# A minibinder interface with a MoaD/ThiS family protein

The target is a bacterial MoaD/ThiS family protein.

Target sequence: MSVQISIPTVLRRFTGDQTTVALDAANVTEALNSLTAAYPALQKHLFDENGKLRSFVNIYLGEQDVRNLPDKHNTRLEDGAQLTIVPSIAGGLDIPHRSSGGDKGDSDSPLRCAGGQGGVSL

Starting minibinder: SSDTEDEVVDAAWDAYEELKKEYKANGTIDDKIVDNILKKLAKYGDESKEFVEDIKAQVKKLQ

Predicted starting complex, target first:
């Protein structure tokens, strides 16, 4: 499957200034492994010493947080799938949520990933 | 140079990790930890600006 991975602006220096990288992969985990195989400098930024994805590195498939999908990072990818890599402090945590403090308005759009996506009225 | 840019990215990535660890452990993030991290990143000037702004925005959402 041909997939596109959007690189955070701050990591583009490690992908030859590419904003997106096209790779062949069957699932999200394979896409990330192929990315670091092609661009080895990304290995230490995406994965920890044990080869696990760093906990603050969040992956979106389209607009969906991969951790909210049934198969998570084993989610199969269709041809033309678009992945986005975003650092997140709160994403994917299993801590008790404090809902009694009031509802925060949330922006459901990806964080500032791939800034300059144009036309989004926020 | 590329070495300096790698150091900025390393510092910023470590900041996200430390902040997530603190939030996971306590359900909050101590302002002193945030201030210390932001001061460390500020030493890189404009190269760290996007990281600093993003970290501030994410921390604010958690409070």
């Amino acid at each position: 499957m041909s997939v596109q991975i959007s690189i955070p602006t701050v990591l583009r220096r490690f992908t030859g200034d590419q904003t997106t990288v096209a790779l062949d992969a069957a699932n999200v985990t394979e896409a990330l492994n192929s990315l670091t195989a092609a661009y080895p400098a990304l290995q230490k930024h995406l994965f920890d010493e044990n080869g696990k994805l760093r906990s603050f590195v969040n992956i979106y498939l389209g607009e969906q947080d991969v951790r909210n999908l049934p198969d998570k990072h084993n989610t199969r990818l269709e041809d033309g799938a678009q992945l986005t890599i975003v650092p997140s402090i709160a994403g994917g945590l299993d801590i008790p949520h404090r809902s009694s403090g009031g509802d925060k308005g949330d922006s459901d759009s990806p964080l500032r990933c791939a800034g300059g996506q144009g036309g989004v009225s926020l | 140079s590329s070495d300096t840019e790698d150091e900025v990215v390393d510092a910023a990535w470590d900041a996200y990790e430390e902040l997530k660890k603190e939030y996971k452990a306590n359900g909050t993030i101590d302002d002193k930890i945030v201030d210390n991290i932001l001061k460390k990143l500020a030493k890189y000037g404009d190269e760290s600006k996007e990281f600093v702004e993003d970290i501030k925005a994410q921390v604010k959402k958690l409070q």

All structures and all gains or losses in binding are computational predictions, untested by experiment.

## The surface around target V10, H45 and F56

The binder variant V9T/D54A/K61L is predicted to be neutral. In helix 1, V9 lies against target R13, F14 and H45, whereas the similarly sized but more polar threonine meets V10 and F14. Binder positions 54 and 61, in helix 3, lose only marginal contacts. The starting design remains the parent, the best design so far and the basis of the next variant.

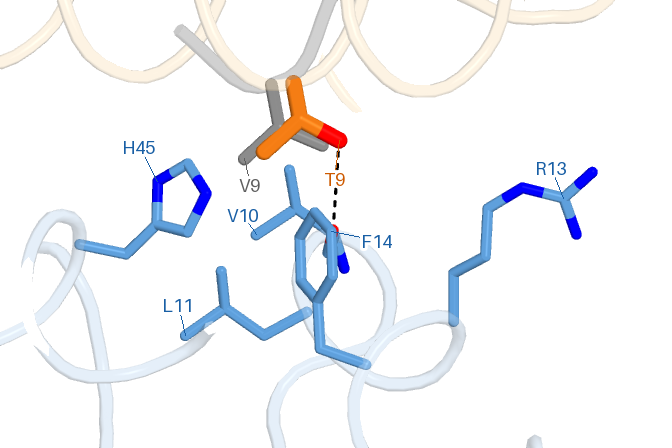
V9T near target V10, R13, F14 and H45, with the old side chain gray, the new one orange and target residues blue. Here and below, any dashes link polar atoms that lie close in one sampled model; the text goes by what most predictions agree on, which may be fewer bonds.

With W13M/F51D, predicted affinity is much higher, and both substitutions are carried forward. Methionine keeps the tryptophan's contacts with target V10, L11, H45 and F56, but gives up R54, P87 and a hydrogen bond to the H45 backbone. Binder D51 touches target V10, as F51 did. Smaller side chains may fit more easily here, though the contacts do not explain the gain or apportion it.

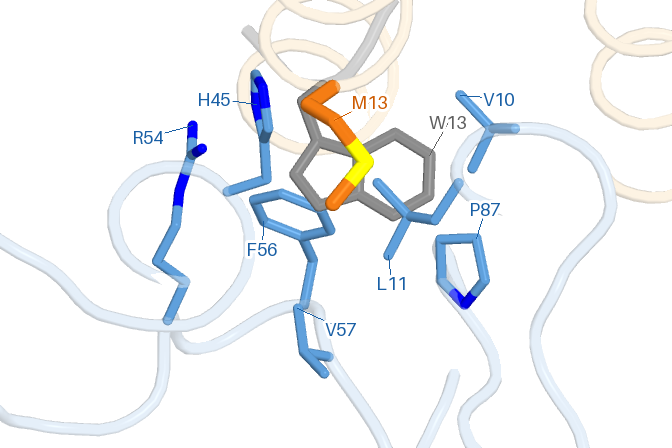
W13M among target V10, L11, H45, F56 and P87.

K20H/A57R is computed to be favorable and becomes the parent. Binder K20 hydrogen bonds to the backbone of target S55 and G91, but sits near the like charge of R67. Histidine bonds to S55 and the I89 backbone and stays against F56. Being mostly uncharged, it may relieve repulsion while preserving polar contact. Binder position 57 makes no lasting contact in either form.

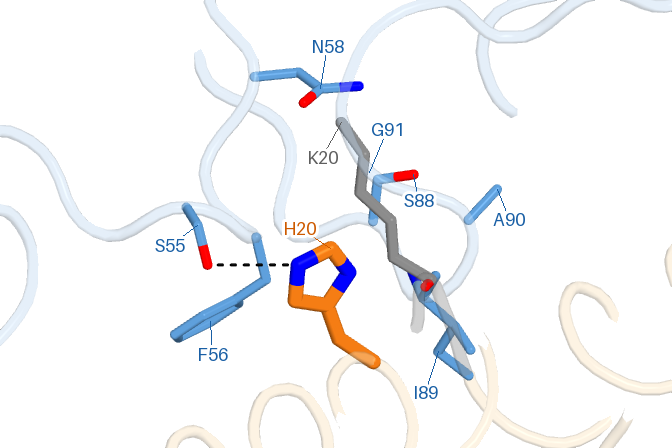
K20H beside target S55, F56, I89 and G91.

## Target I89 and the flanking surfaces

L19K/E50Q is predicted to be strongly deleterious and is dropped. The partners do not change: binder position 19 still meets target I89, and position 50 target T9. One plausible cost is that a charged lysine must shed water beside an isoleucine that offers nothing polar in return.

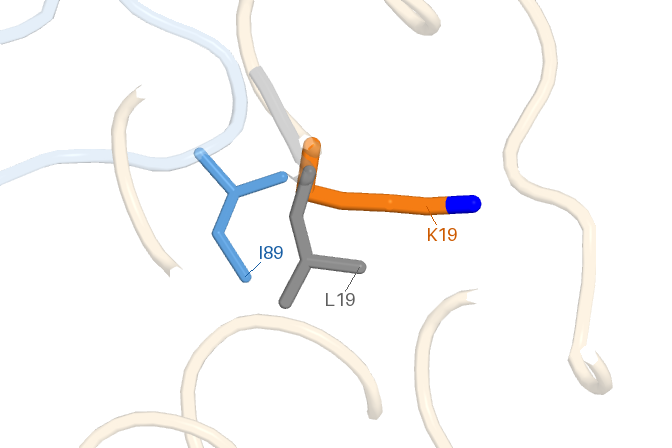
L19K next to target I89.

For Y16L/L62Y, predicted affinity is much lower, so the parent stands. Binder L16 retains the tyrosine's partners, target F56 and P87, while binder Y62 reaches target A90 as well as I89. Contacts also appear elsewhere, including a hydrogen bond from binder D6 to target H45. These additions leave the loss unexplained, although leucine may match F56 and P87 less well than a flat ring does.

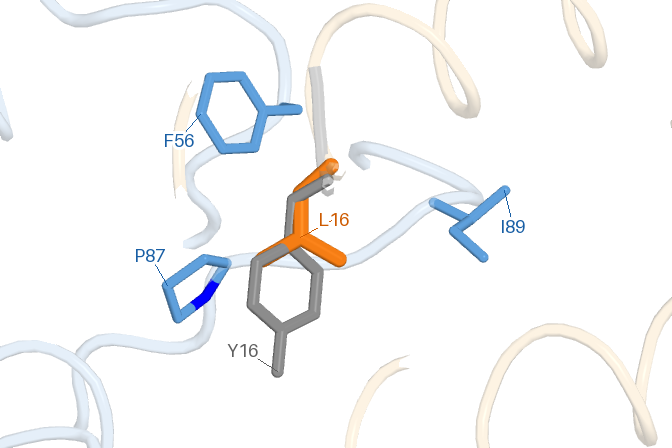
Y16L with target F56, P87 and I89.

E47Q/L62D is computed to be unfavorable and is not kept. Binder position 47 only grazes target R13 before and after. Binder L62, however, rests against target I89, and the short, charged aspartate has no stable partner. Losing that hydrophobic contact is the likelier cause.

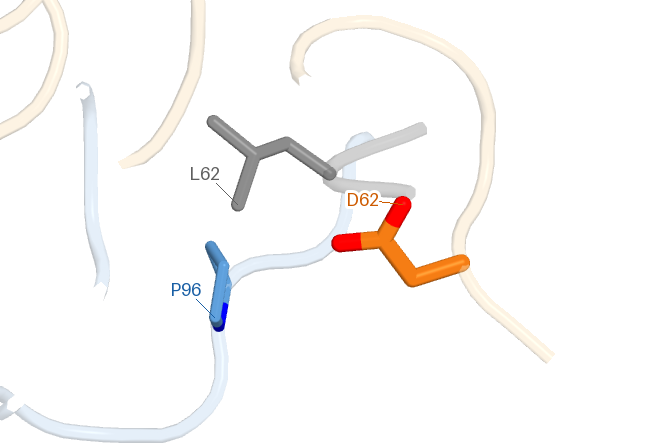
L62D and target P96, with the old binder superimposed on the new pose.

The variant V9I/L19F/Q58S has much lower predicted affinity and is set aside. The enlarged side chains at binder positions 9 and 19 keep their partners. The amide of binder Q58 hydrogen bonds to the backbone of target P87 and I89, whereas the shorter serine merely brushes I89. Binder E50 and D51 also lose target T9 and V10, suggesting that helix 3 is less well seated.

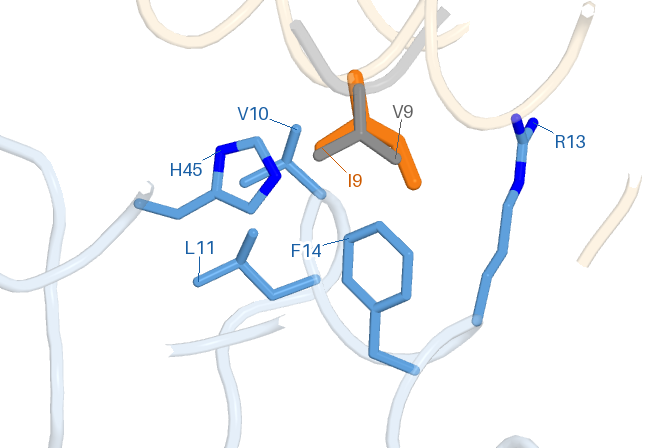
V9I among target V10, L11, R13, F14 and H45.

E47D/Q58W is computed to be strongly unfavorable, leaving the parent unchanged. Tryptophan lies against target S88 and I89 but lacks the glutamine's hydrogen bonds. Target R13 gains a hydrogen bond to the backbone of binder D47 and a salt bridge with binder D51, apparently without making up the difference.

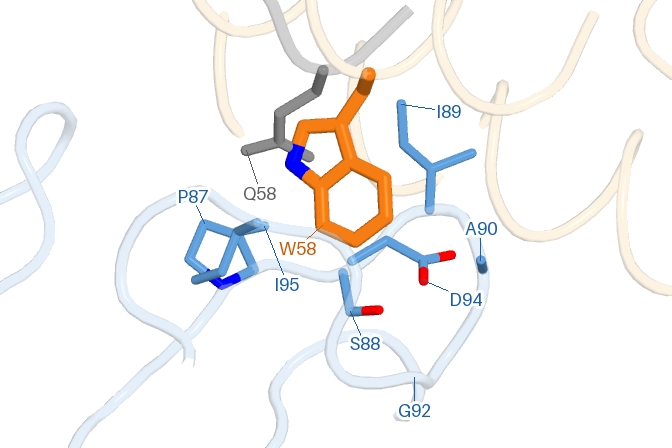
Q58W beside target P87, S88, I89 and A90.

With M13V/H20Y, predicted affinity falls sharply, and neither substitution is kept. The short, branched valine reaches target H45 and F56 but loses V10 and L11. Tyrosine covers the histidine's partners and adds target G91, yet forfeits the hydrogen bonds to S55 and I89. Either loss could contribute.

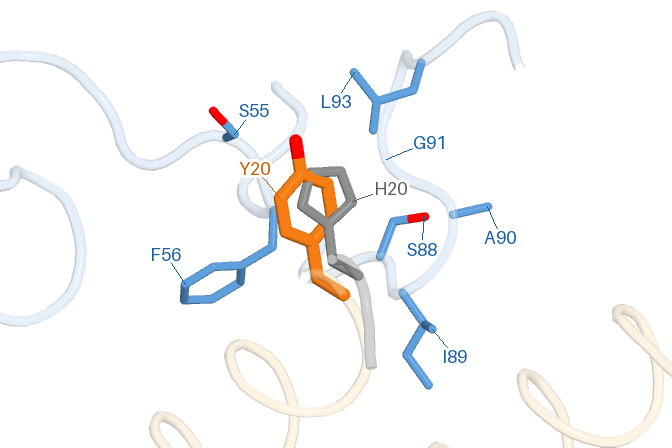
H20Y near target S55, F56, I89 and G91.

L19V/Q58Y is predicted to be strongly deleterious and is discarded. Both new side chains touch target I89, but the hydrogen bonds from binder position 58 disappear, as does the contact of binder E50 with target T9. Aromatic bulk again seems a poor replacement for an amide that can pair with exposed backbone.

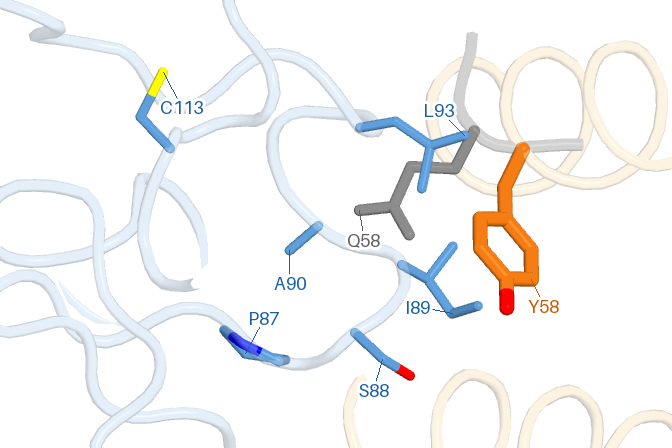
Q58Y with target P87, S88, I89 and A90.

## Target R54, V10 and K44

E17D/H20M lowers predicted affinity, so the parent is retained. Aspartate preserves the glutamate's salt bridge with target R54 and its contact with F56. Methionine fits against target S55, F56 and I89 without the histidine's hydrogen bonds. Their absence may outweigh a new salt bridge between binder D51 and target R13.

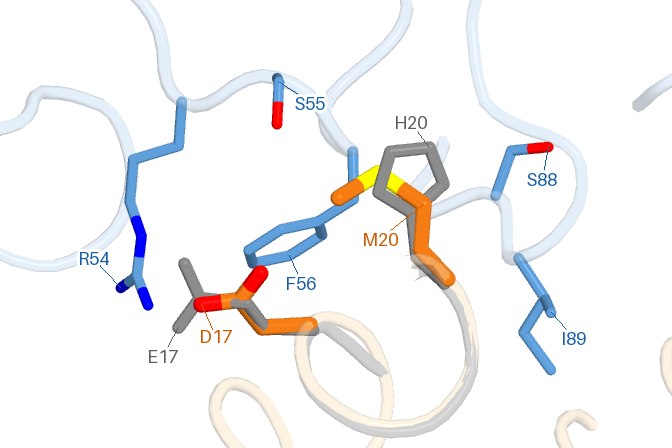
H20M and E17D near target R54, S55, F56 and I89, with the old binder overlaid on the new pose.

D51F/I55F is computed to be unfavorable and is not adopted. The restored phenylalanine at binder position 51 still meets target V10, and binder F55 turns a glancing contact with target I89 into a fuller one. The contacts show no obvious defect. Aspartate may be preferred at 51, but the added bulk at 55 could equally be responsible.

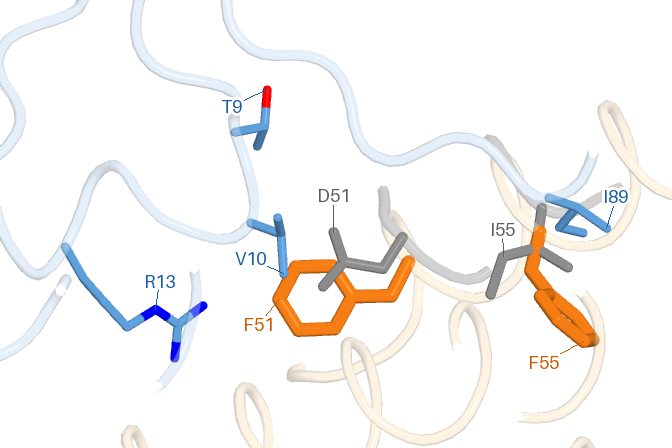
D51F and I55F with target T9, V10, R13 and I89.

D6E/D10T/K61A is predicted to be beneficial and becomes the parent. The longer glutamate keeps the salt bridge to target K44, lies along that residue and adds a hydrogen bond to H45. Binder T10 gives up the aspartate's bridge to K44 and only skims H45, while binder position 61 has no steady partner. One well-placed carboxylate may suffice for K44, although no substitution is tested alone.

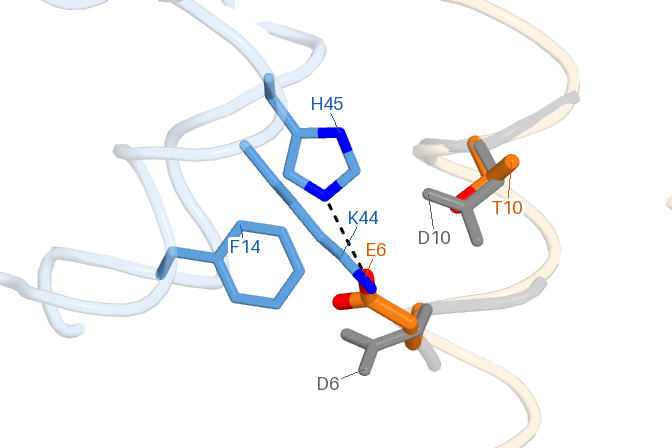
D6E and D10T beside target F14, K44 and H45.

## The target segment from P87 to L93

For E5L/L19S/Q58M, predicted affinity is much lower, and the variant is dropped. Binder L5 still meets target R13, and binder S19 target I89, though serine offers little nonpolar surface. Methionine is about as long as glutamine and also touches I89, but lacks its hydrogen bonds, which suggests that reach alone is insufficient at position 58.

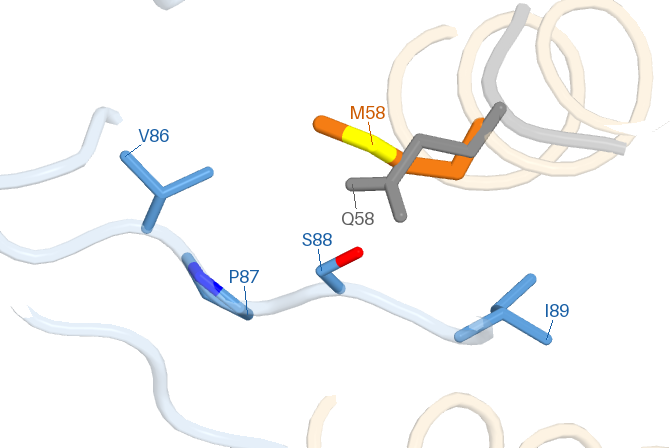
Q58M near target P87, S88 and I89, with the old binder superimposed on the new pose.

Y16F/E47V is predicted to be deleterious, and the parent stays. Binder F16 remains against target F56 and P87, and the backbone of binder position 47 still hydrogen bonds to target R13. Binder M13 even gains target P87. The contacts do not reveal why removing the hydroxyl or the carboxylate should matter.

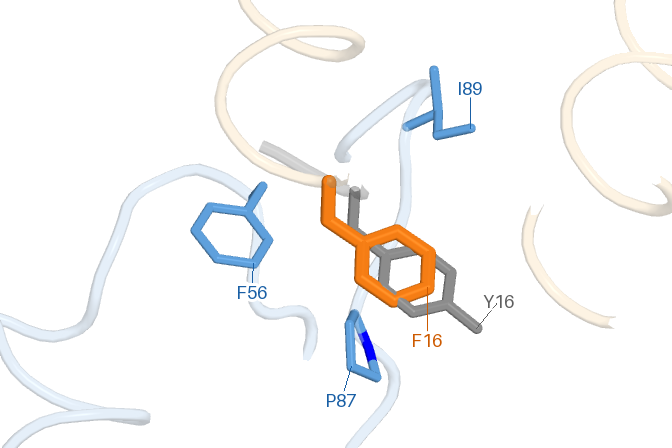
Y16F beside target F56, P87 and I89.

Q58S/V59M is computed to be unfavorable and is left behind. Binder M59 engages target I89 more fully than valine does, and binder S58 touches it too. The hydrogen bonds to the target P87 and I89 backbone are again missing, and extra nonpolar contact appears not to replace them.

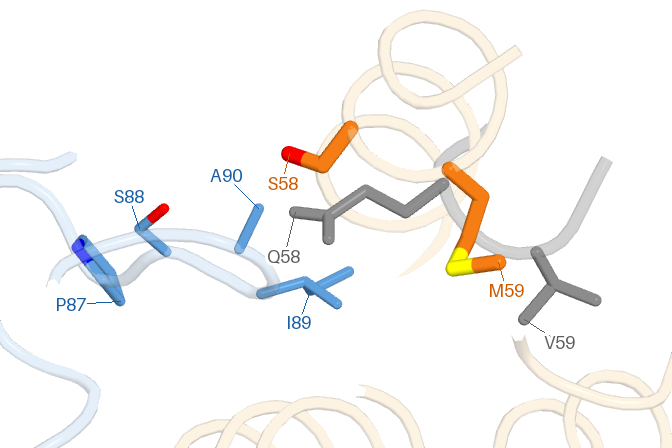
Q58S and V59M with target P87, S88, I89 and A90.

With A12I/K24Q, predicted affinity is higher, and both substitutions are kept. Isoleucine settles against target V10, which alanine scarcely reaches. Glutamine retains the lysine's contact with target L93 and adds a hydrogen bond to the G92 backbone. Binder D51 now bonds to the backbone of target V10, while binder E6 shifts its packing from target K44 to F14, keeping its salt bridge. Either substitution may account for the gain.

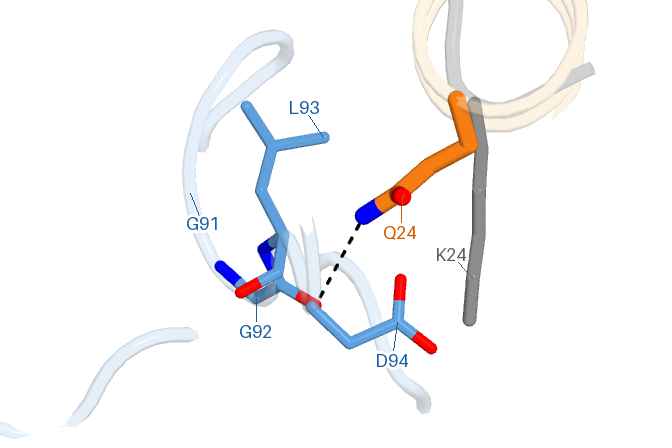
K24Q near target G91, G92, L93 and D94.

## The whole interface

The best design overall carries D6E/D10T/A12I/W13M/K20H/K24Q/F51D/A57R/K61A. Its interface is modelled with confidence, and its predicted affinity is much higher than that of the starting design.

Final minibinder: SSDTEEEVVTAIMDAYEELHKEYQANGTIDDKIVDNILKKLAKYGDESKEDVEDIKRQVKALQ

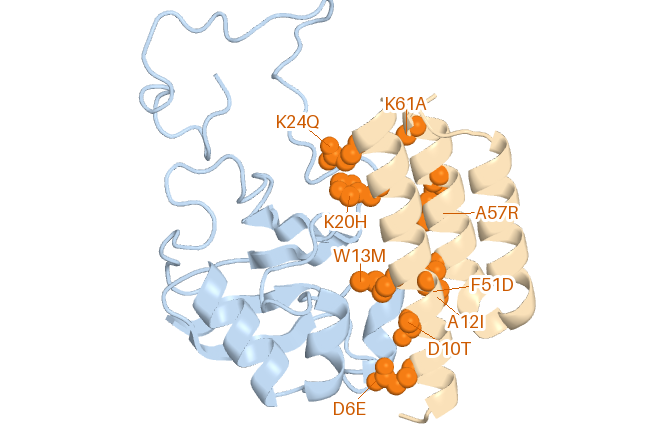
The final complex, with the target pale blue, the binder pale orange and side chains that differ from the start as orange spheres.

The predictions favor fitted nonpolar contacts combined with hydrogen bonds to the target backbone. Because substitutions come in groups, each positional preference is an inference. Binder V9, I12 and M13 suit the surface formed by target V10, F14, H45 and F56. Tyrosine is favored at binder position 16, against target F56 and P87, and leucines at 19 and 62, against target I89.

Among the binder's polar residues, the most consistent case is Q58, which bonds to the backbone of target P87 and I89: every variant replacing it has lower predicted affinity. The favored design also pairs binder H20 with target S55 and I89, Q24 with target G92, and D51 with target V10. Acidic side chains at binder position 6, and at 14 and 17, complement target K44 and R54 respectively.

The predictions disfavor charge at binder positions 19 and 62, a side chain at 13 too short to reach target V10, and trading the hydrogen bonds at 20 or 58 for aromatic or nonpolar bulk, even when the trade adds contacts.